Reading a nanobody interface against a Tox-PL-2 protein

A glycine at the end of a helix, with no side chain to cover its backbone, marks the binding site on this target, a Tox-PL-2 domain-containing protein from Cyanophyceae. A hydrophobic helical surface lies to one side of it and a set of loops to the other. The binder is a nanobody (VHH). Every structure and every effect on binding described here is predicted by computation, not measured.

Target sequence: MADQKSNEEIYKQVTKIVSGFGIFQCAECAEAVKIWLRQNRINYTHLKLTIIGRGNFILSERWDGSKNSITQNGTHYGVEVCGKVFDNLSATGLSRKDWINDFTCPSGRFNIEEIEKLEFI

Starting nanobody: QVQLVESGGGLVQPGGSLRLSCAASGFTVSDSHMTWVRQAPGKGPEWIAVIFPDGLSLRTDSTKGRFTISRDNAKNTLYLQMTSLKPEDTALYYCAKNSSDKRIPPYRGPGTQVTVSS

This is the structural model for those sequences.
């Protein structure tokens, strides 16, 4: 039988991983988190946030109070694990609702896509 | 000031091996999160691997375990050991230093070209 990690242990390790990534590294951060989760047989959902309409910038309230774009191409990624979404912008995870609501863009509208979902038995 | 200089690329036949080097100056490699990234023509950048200050390393599944990140602290140098090279590995490979301050974008080197062709 494989041992199961508690949510707290998972959050602690994911927090360590995301701390290694900064502005404009959301894709790299997501990949690193997913790799660790797969190695430990932990379920996740890879989320892609994309601007609807014109523009190529996304603002984040938790990052800098919605002042500067956190992207160069209108796309942002996060990894949902054990009920929280983690990305490169902060150390702690957020509920999916709070994660989505942290962002704004010129139209105020986003497409949200689950681009990968991994479930272990 | 921070400098990163990649070397060790070149033309290699399928199945071959290369070791890429990233000589660093202006900072200590073992104090930073260091990455390798590749970019093939007409594609976006693809993250390959990261090594953390504590020695944890993670690598992309897309290379199926053929590439290994490492560092030599005495030489202040980052490495990428590449084996079983395939034509789809043809790309510009560069290393990057991540800052402990998330507001500072990563510093990347100019890269070294790897071309895998028979």
């Amino acid at each position: 039988m494989a041992d199961q990690k508690s949510n707290e242990e998972i959050y602690k390790q994911v927090t360590k991983i995301v701390s290694g990534f900064g502005i404009f590294q959301c894709a790299e951060c997501a990949e690193a988190v997913k790799i660790w989760l797969r190695q430990n047989r932990i379920n996740y959902t890879h989320l892609k946030l994309t601007i609807i309409g014109r523009g190529n910038f996304i603002l984040s309230e938790r990052w800098d109070g919605s002042k500067n774009s956190i992207t160069q191409n209108g796309t942002h990624y996060g990894v949902e694990v054990c009920g929280k979404v983690f990305d490169n912008l902060s150390a702690t995870g957020l509920s999916r609702k709070d994660w989505i609501n942290d962002f704004t863009c010129p139209s105020g509208r986003f497409n949200i896509e689950e681009i990968e979902k991994l479930e272990f038995i | 000031q921070v400098q990163l200089v990649e070397s060790g690329g070149g033309l290699v036949q399928p199945g071959g091996s290369l070791r890429l080097s990233c000589a660093a100056s202006g900072f200590t490699v073992s104090d930073s999160h260091m990455t390798w990234v590749r970019q093939a023509p007409g594609k976006g950048p693809e993250w390959i691997a990261v090594i953390f200050p504590d020695g944890l390393s993670l690598r992309t599944d897309s290379t199926k375990g053929r590439f290994t990140i490492s560092r030599d602290n005495a030489k202040n140098t980052l490495y990428l050991q590449m084996t079983s090279l395939k034509p789809e590995d043809t790309a510009l490979y560069y290393c990057a230093k991540n800052s402990s301050d998330k507001r500072i974008p990563p510093y990347r080197g100019p890269g070294t070209q790897v071309t895998v062709s028979s």

Residues are numbered sequentially along each chain, without an antibody numbering scheme, which makes that glycine target G20. Each variant is made from the best design so far, called the working design, and compared with it.

Problem: What does H33P, in CDR1, do to the starting design?

Solution: The variant ranks higher and becomes the working design. Histidine rests against target G20, and proline does the same, so the contacts alone do not explain the gain. A compact ring may suit the bare glycine surface, or proline may steady the binder's backbone.

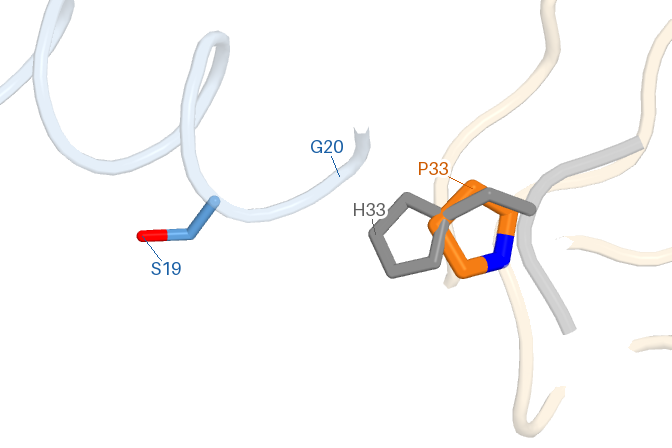
H33P beside target S19 and G20, with the old side chain in gray, the new one in orange and target residues in blue. The close-ups each come from a single predicted structure, whose polar contacts are dashed; the description keeps to bonds found in a majority of the models.

Problem: How does I104K, which puts a charge into CDR3, fare?

Solution: It is predicted to be neutral and is not kept. Isoleucine and lysine both only graze target I23. Elsewhere, binder L56 gains contact with target W36 and binder L58 with target I17, to no clear advantage.

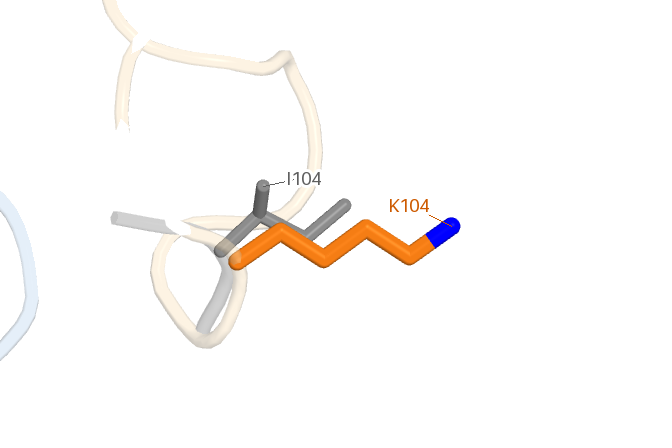
I104K, with no target residue near enough to be drawn.

Problem: What follows when N98H replaces an amide in CDR3 with a ring?

Solution: Predicted affinity decreases sharply. Binder N98 hydrogen-bonds to target Q25 and to the backbone of target G20, whereas the histidine variant cannot be placed reliably on the target. Histidine can form hydrogen bonds too, but its ring probably presents them in a different geometry.

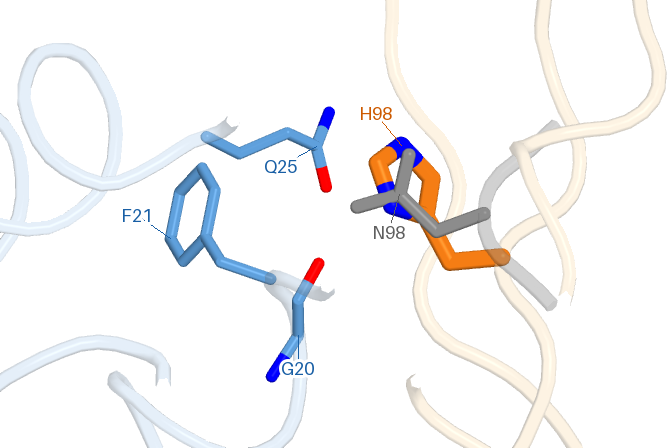
N98H with target G20, F21 and Q25.

Problem: How does CDR2 respond to the larger hydrophobic side chain of L58F?

Solution: The mutation is predicted to be strongly deleterious. Leucine nestles against target A32, I35 and W36, along one face of a helix. With phenylalanine no dependable binding arrangement emerges, which suggests that a broad, rigid ring does not fit that space.

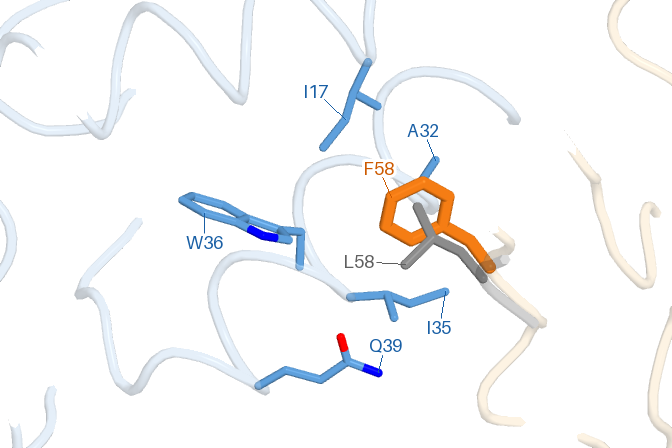
L58F with target I17, A32, I35, W36 and Q39.

Problem: What about a smaller side chain at the same place, L58V?

Solution: This variant ranks lower. Valine still meets target A32 and I35 but loses W36, probably because it is shorter than leucine. Binder N98 also loses its hydrogen bond to target Q25, although binder K102 gains packing against target N88.

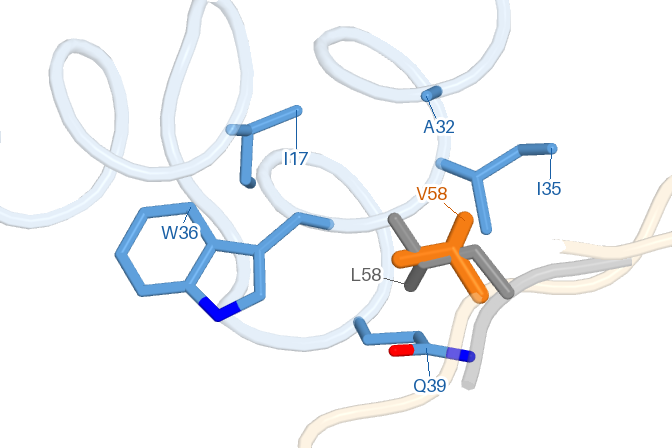
L58V with target I17, A32, I35, W36 and Q39.

Problem: N98L roughly keeps the size of this CDR3 residue and makes it nonpolar. What is the result?

Solution: It is expected to reduce affinity greatly. Leucine's side chain cannot make asparagine's hydrogen bonds to target G20 and Q25, and the modelled complex becomes uncertain. Taken with N98H, this suggests that the position needs both polarity and a particular shape.

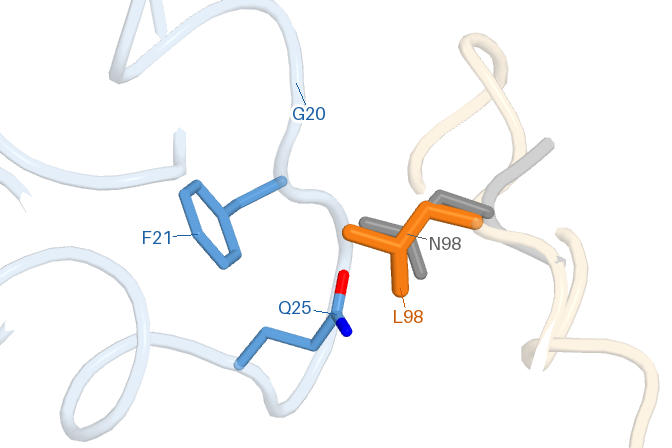
N98L, laid onto the earlier design's pose, with target G20, F21 and Q25.

Problem: What happens when K102D reverses a charge in CDR3?

Solution: The variant ranks far lower. Lysine hydrogen-bonds to the backbone of target V18, F21 and N88, lies against target G22 and W63, and pairs its own backbone with that of target I23. The aspartate variant has no reliable placement. Backbone carbonyl oxygens welcome a positive amine, so a short, negative side chain is likely mismatched in both reach and charge.

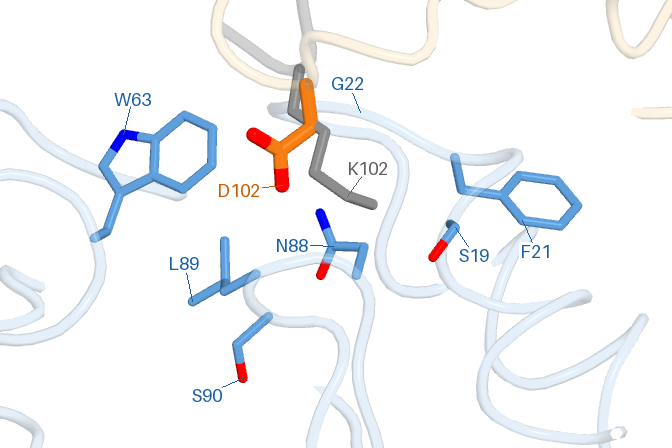
K102D with target S19, F21, G22, W63, N88, L89 and S90.

Problem: What does R103L do at the next position in CDR3?

Solution: It is predicted to be harmful. Leucine touches target W63 as arginine does, and binder L58 gains contact with target I17, so no lost contact accounts for the result. Arginine's flat, positive tip may interact with the tryptophan ring in a way that a hydrocarbon cannot.

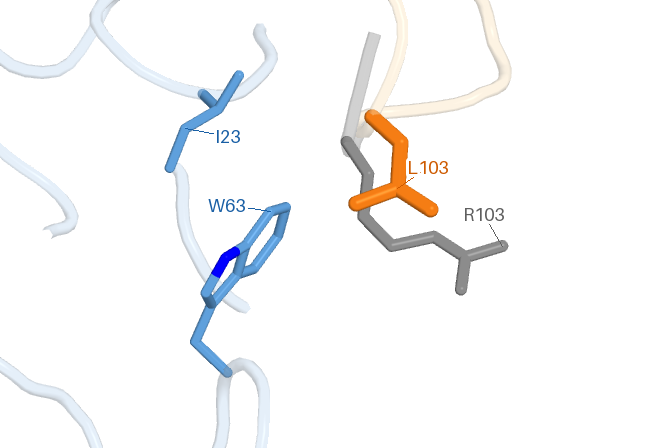
R103L with target I23 and W63.

Problem: F52G removes a side chain from CDR2. How does the design respond?

Solution: Predicted affinity decreases steeply. Phenylalanine leans on target I17, and with glycine the nanobody finds no convincing position. The mutation probably removes hydrophobic cover from the target helix and may also loosen CDR2.

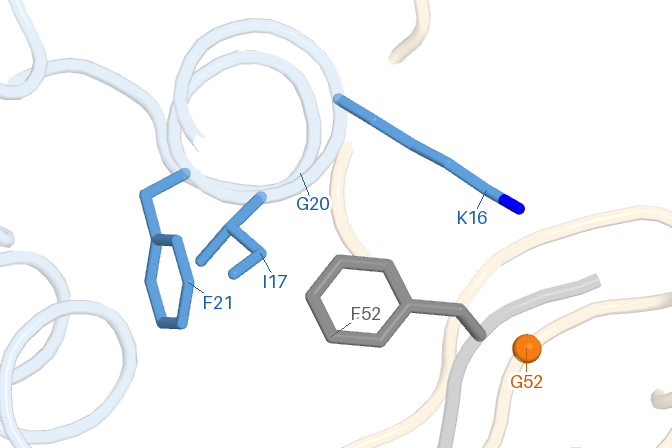
F52G with target K16, I17, G20 and F21.

Problem: What if that position takes a small hydrophobic residue, as in F52V?

Solution: The variant ranks lower. Valine loses target I17 and only brushes target K16. Binder L58 picks up target I17 but gives up I35, while binder K102 adds packing on target N88. Valine seems to supply only part of the bulk that phenylalanine provides, consistent with the larger loss for glycine.

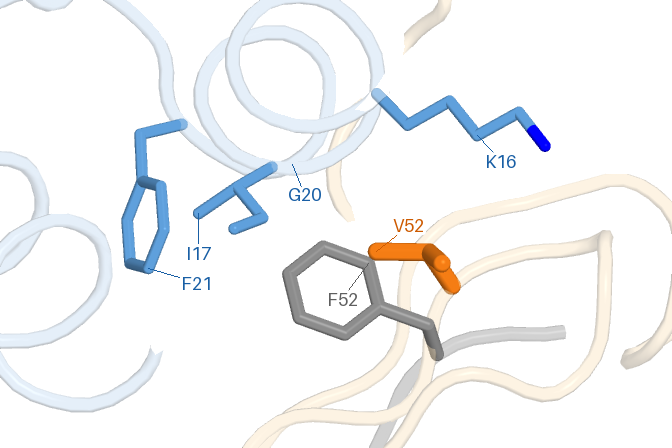
F52V with target K16, I17, G20 and F21.

Problem: How does R103V, with its short, branched side chain, affect CDR3?

Solution: It is predicted to be very harmful. Arginine's contact with target W63 disappears, valine finds no lasting partner, and the nanobody shifts. Binder K102 loses its hydrogen bonds to the backbone of target V18 and F21, and binder W47 parts from target E31. Reaching the target tryptophan may therefore help hold the neighbouring lysine in place.

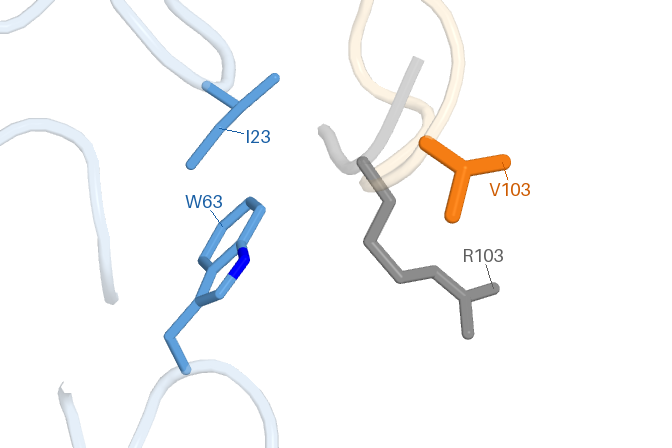
R103V with target I23 and W63.

Problem: What comes of L56F, which adds an aromatic ring to CDR2?

Solution: Predicted affinity increases, and L56F joins H33P in the working design. Leucine only skims target K16 and I17, while phenylalanine packs against both and reaches target W36. Binder F52 also gains contact with target G20, binder L58 with target I17, and binder K102 packs against target N88. The ring appears to fill hydrophobic space that leucine leaves open.

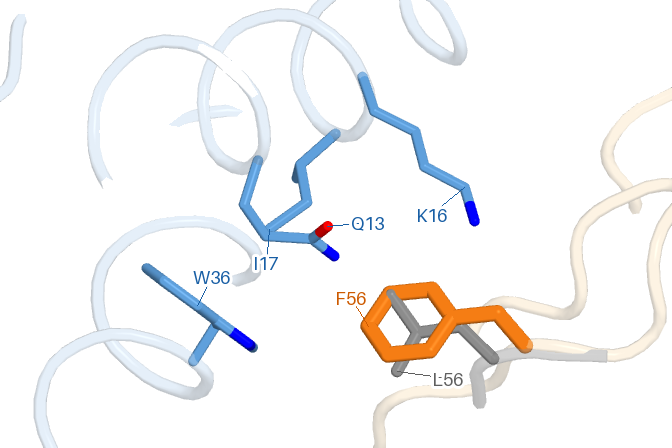
L56F with target Q13, K16, I17 and W36.

Problem: What is the effect of a small polar residue in CDR2, through L58S?

Solution: The variant ranks far lower. In the working design, leucine touches target I17, A32, I35 and W36, and with serine the complex is no longer modelled with confidence. A small hydroxyl group is probably poor cover for this nonpolar patch. Alongside L58F and L58V, the result points to a need for a medium-sized hydrophobic side chain.

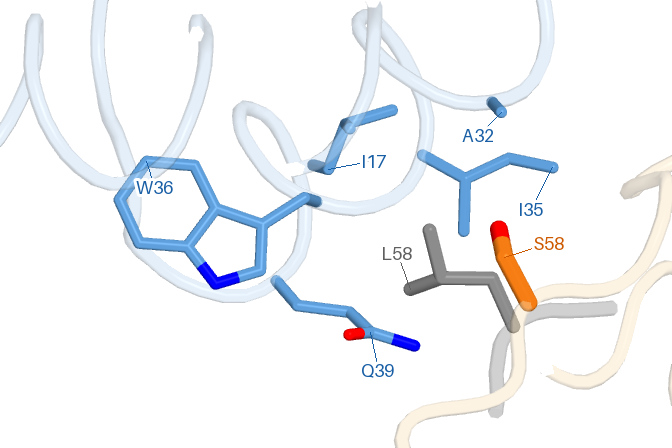
L58S with target I17, A32, I35, W36 and Q39.

Problem: S57T adds a methyl group in CDR2. Does the prediction change?

Solution: Yes, the mutation is expected to reduce affinity. Neither serine nor threonine keeps in contact with the target, but the adjacent binder F56 loses its packing on target K16. Threonine's branch may alter the loop that positions the ring.

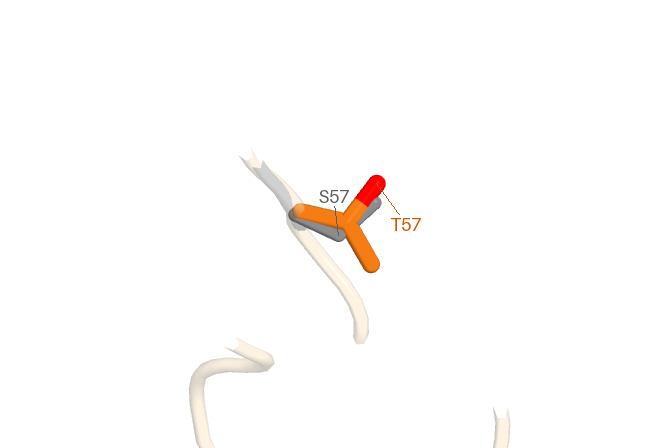
S57T, with no target residue close enough to show.

Problem: How does I104K fare now that the working design carries L56F?

Solution: This time it is predicted to be deleterious. Either side chain still only grazes target I23, and the differences lie elsewhere. Binder W47 trades target E31 for F21 and binder F52 gains target K16, while binder L58 loses target I35 and binder N98 loses its hydrogen bond to target Q25. A mutation that is neutral in one design need not be neutral in another.

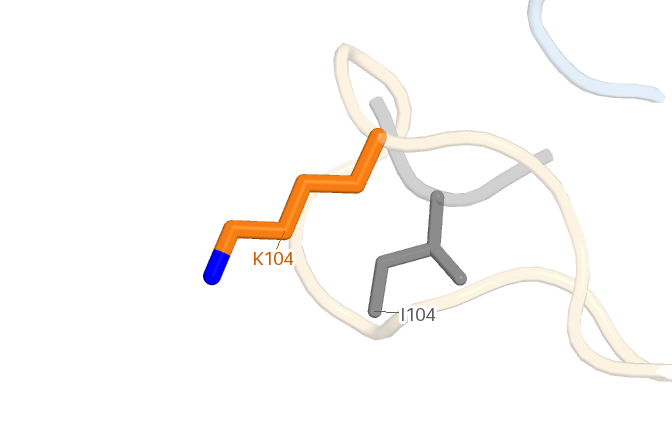
I104K in close-up, with no target residue within drawing range.

Problem: What does the switch from a basic to an acidic residue in R103D bring to CDR3?

Solution: Predicted affinity decreases greatly. Aspartate does not keep arginine's hold on target W63. Binder K102 gains a hydrogen bond to the backbone of that tryptophan but loses those to target V18 and F21, and binder W47 loses target E31. The resemblance to R103V suggests that short side chains here unsettle the lysine, whether or not they are charged.

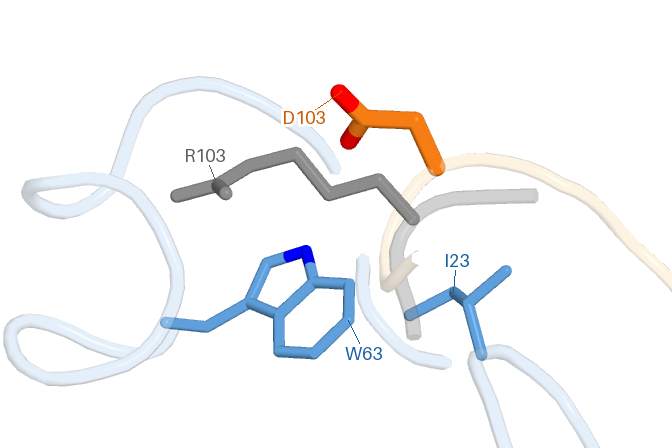
R103D with target I23 and W63.

Problem: What happens when S99P introduces a proline into CDR3?

Solution: The variant ranks lower. Serine lightly touches target S19, whereas proline has no persistent partner. Binder P105 gains contact with target F24, but binder K102 stops packing against target N88. Proline's restricted backbone may bend the loop away from its preferred shape.

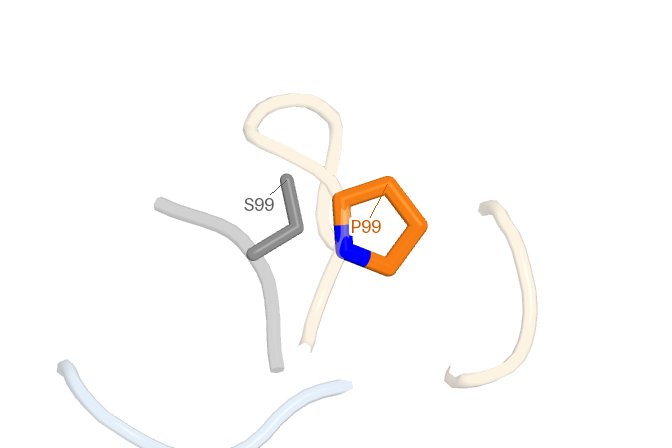
S99P, with no target residue near enough to appear.

Problem: How does K102V, which makes this CDR3 position hydrophobic, turn out?

Solution: It is predicted to be strongly deleterious. Valine keeps the contact with target G22 and the backbone pairing with target I23. It loses lysine's hydrogen bonds to target V18, F21 and N88 and its packing on target W63, N88, L89 and S90, while binder W47 loses target E31. As with K102D, the likely cause is the absence of a long chain ending in an amine.

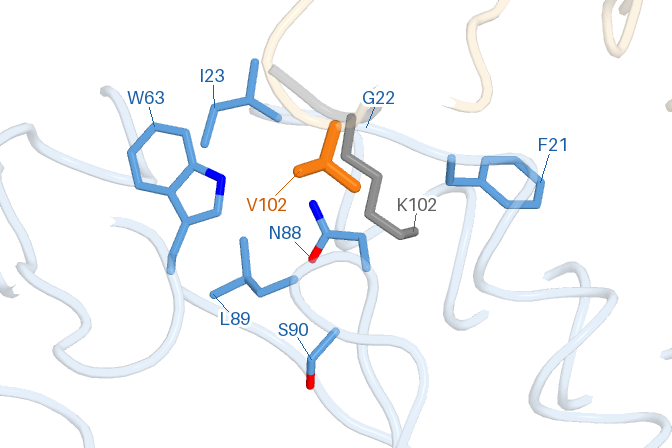
K102V with target F21, G22, I23, W63, N88, L89 and S90.

Problem: What does P106H do near the end of CDR3?

Solution: It is expected to reduce affinity. Proline sits against target Q25, which histidine hardly touches. Binder W47 exchanges target E31 for F21, binder F52 gains target K16, and binder L58 loses target I35. Proline may provide both a snug surface and a constraint on the loop.

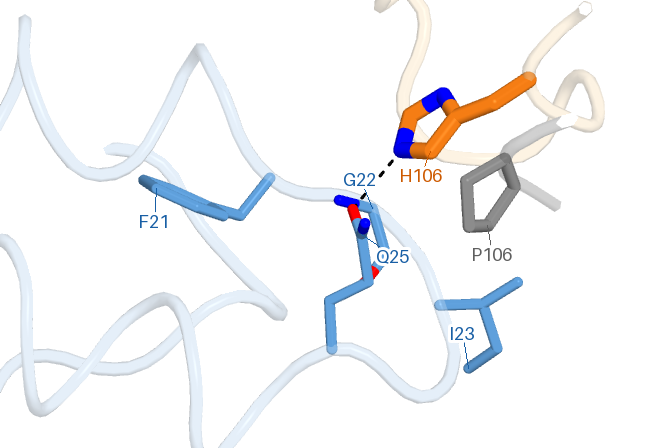
P106H with target F21, G22, I23 and Q25.

The best design overall carries H33P and L56F. It ranks far higher than the starting nanobody, and its interface is predicted with confidence.

Final nanobody: QVQLVESGGGLVQPGGSLRLSCAASGFTVSDSPMTWVRQAPGKGPEWIAVIFPDGFSLRTDSTKGRFTISRDNAKNTLYLQMTSLKPEDTALYYCAKNSSDKRIPPYRGPGTQVTVSS

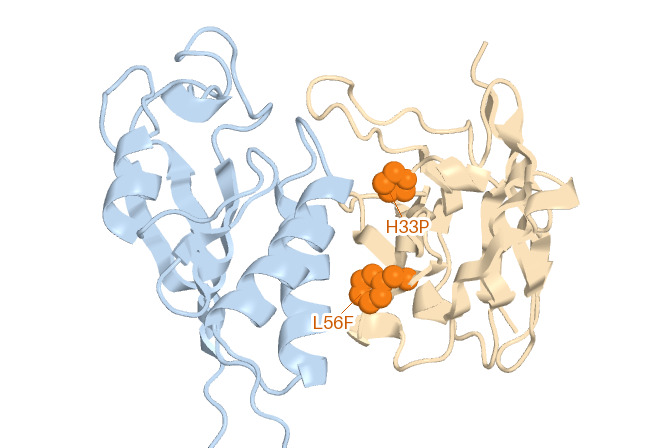
The whole final complex, with the target in pale blue, the binder in pale orange and the side chains changed by H33P and L56F as orange spheres.

On the target's helical surface, around I17, A32, I35 and W36, the predictions favor hydrophobic side chains sized for each position: aromatic rings at binder 52 and 56, and leucine at 58. Next to target G20 they favor proline over histidine at binder 33, and asparagine at binder 98 for its hydrogen bonds. Toward the target's loops they favor lysine at binder 102 to reach the target backbone, arginine at binder 103 against target W63, and proline at binder 106 against target Q25.

The modelled interface also includes packing by binder W47, V50 and P105, and salt bridges from binder D54 to target K16 and from binder D61 to target R38, although no variant tests these positions.

Within the binder, the predictions argue against shortening K102 or R103, replacing the amide of N98, shrinking F52, or making L58 larger, smaller or polar. They also favor leaving S57, S99 and I104 as they are, since even residues with little or no target contact can change how the rest of the nanobody sits.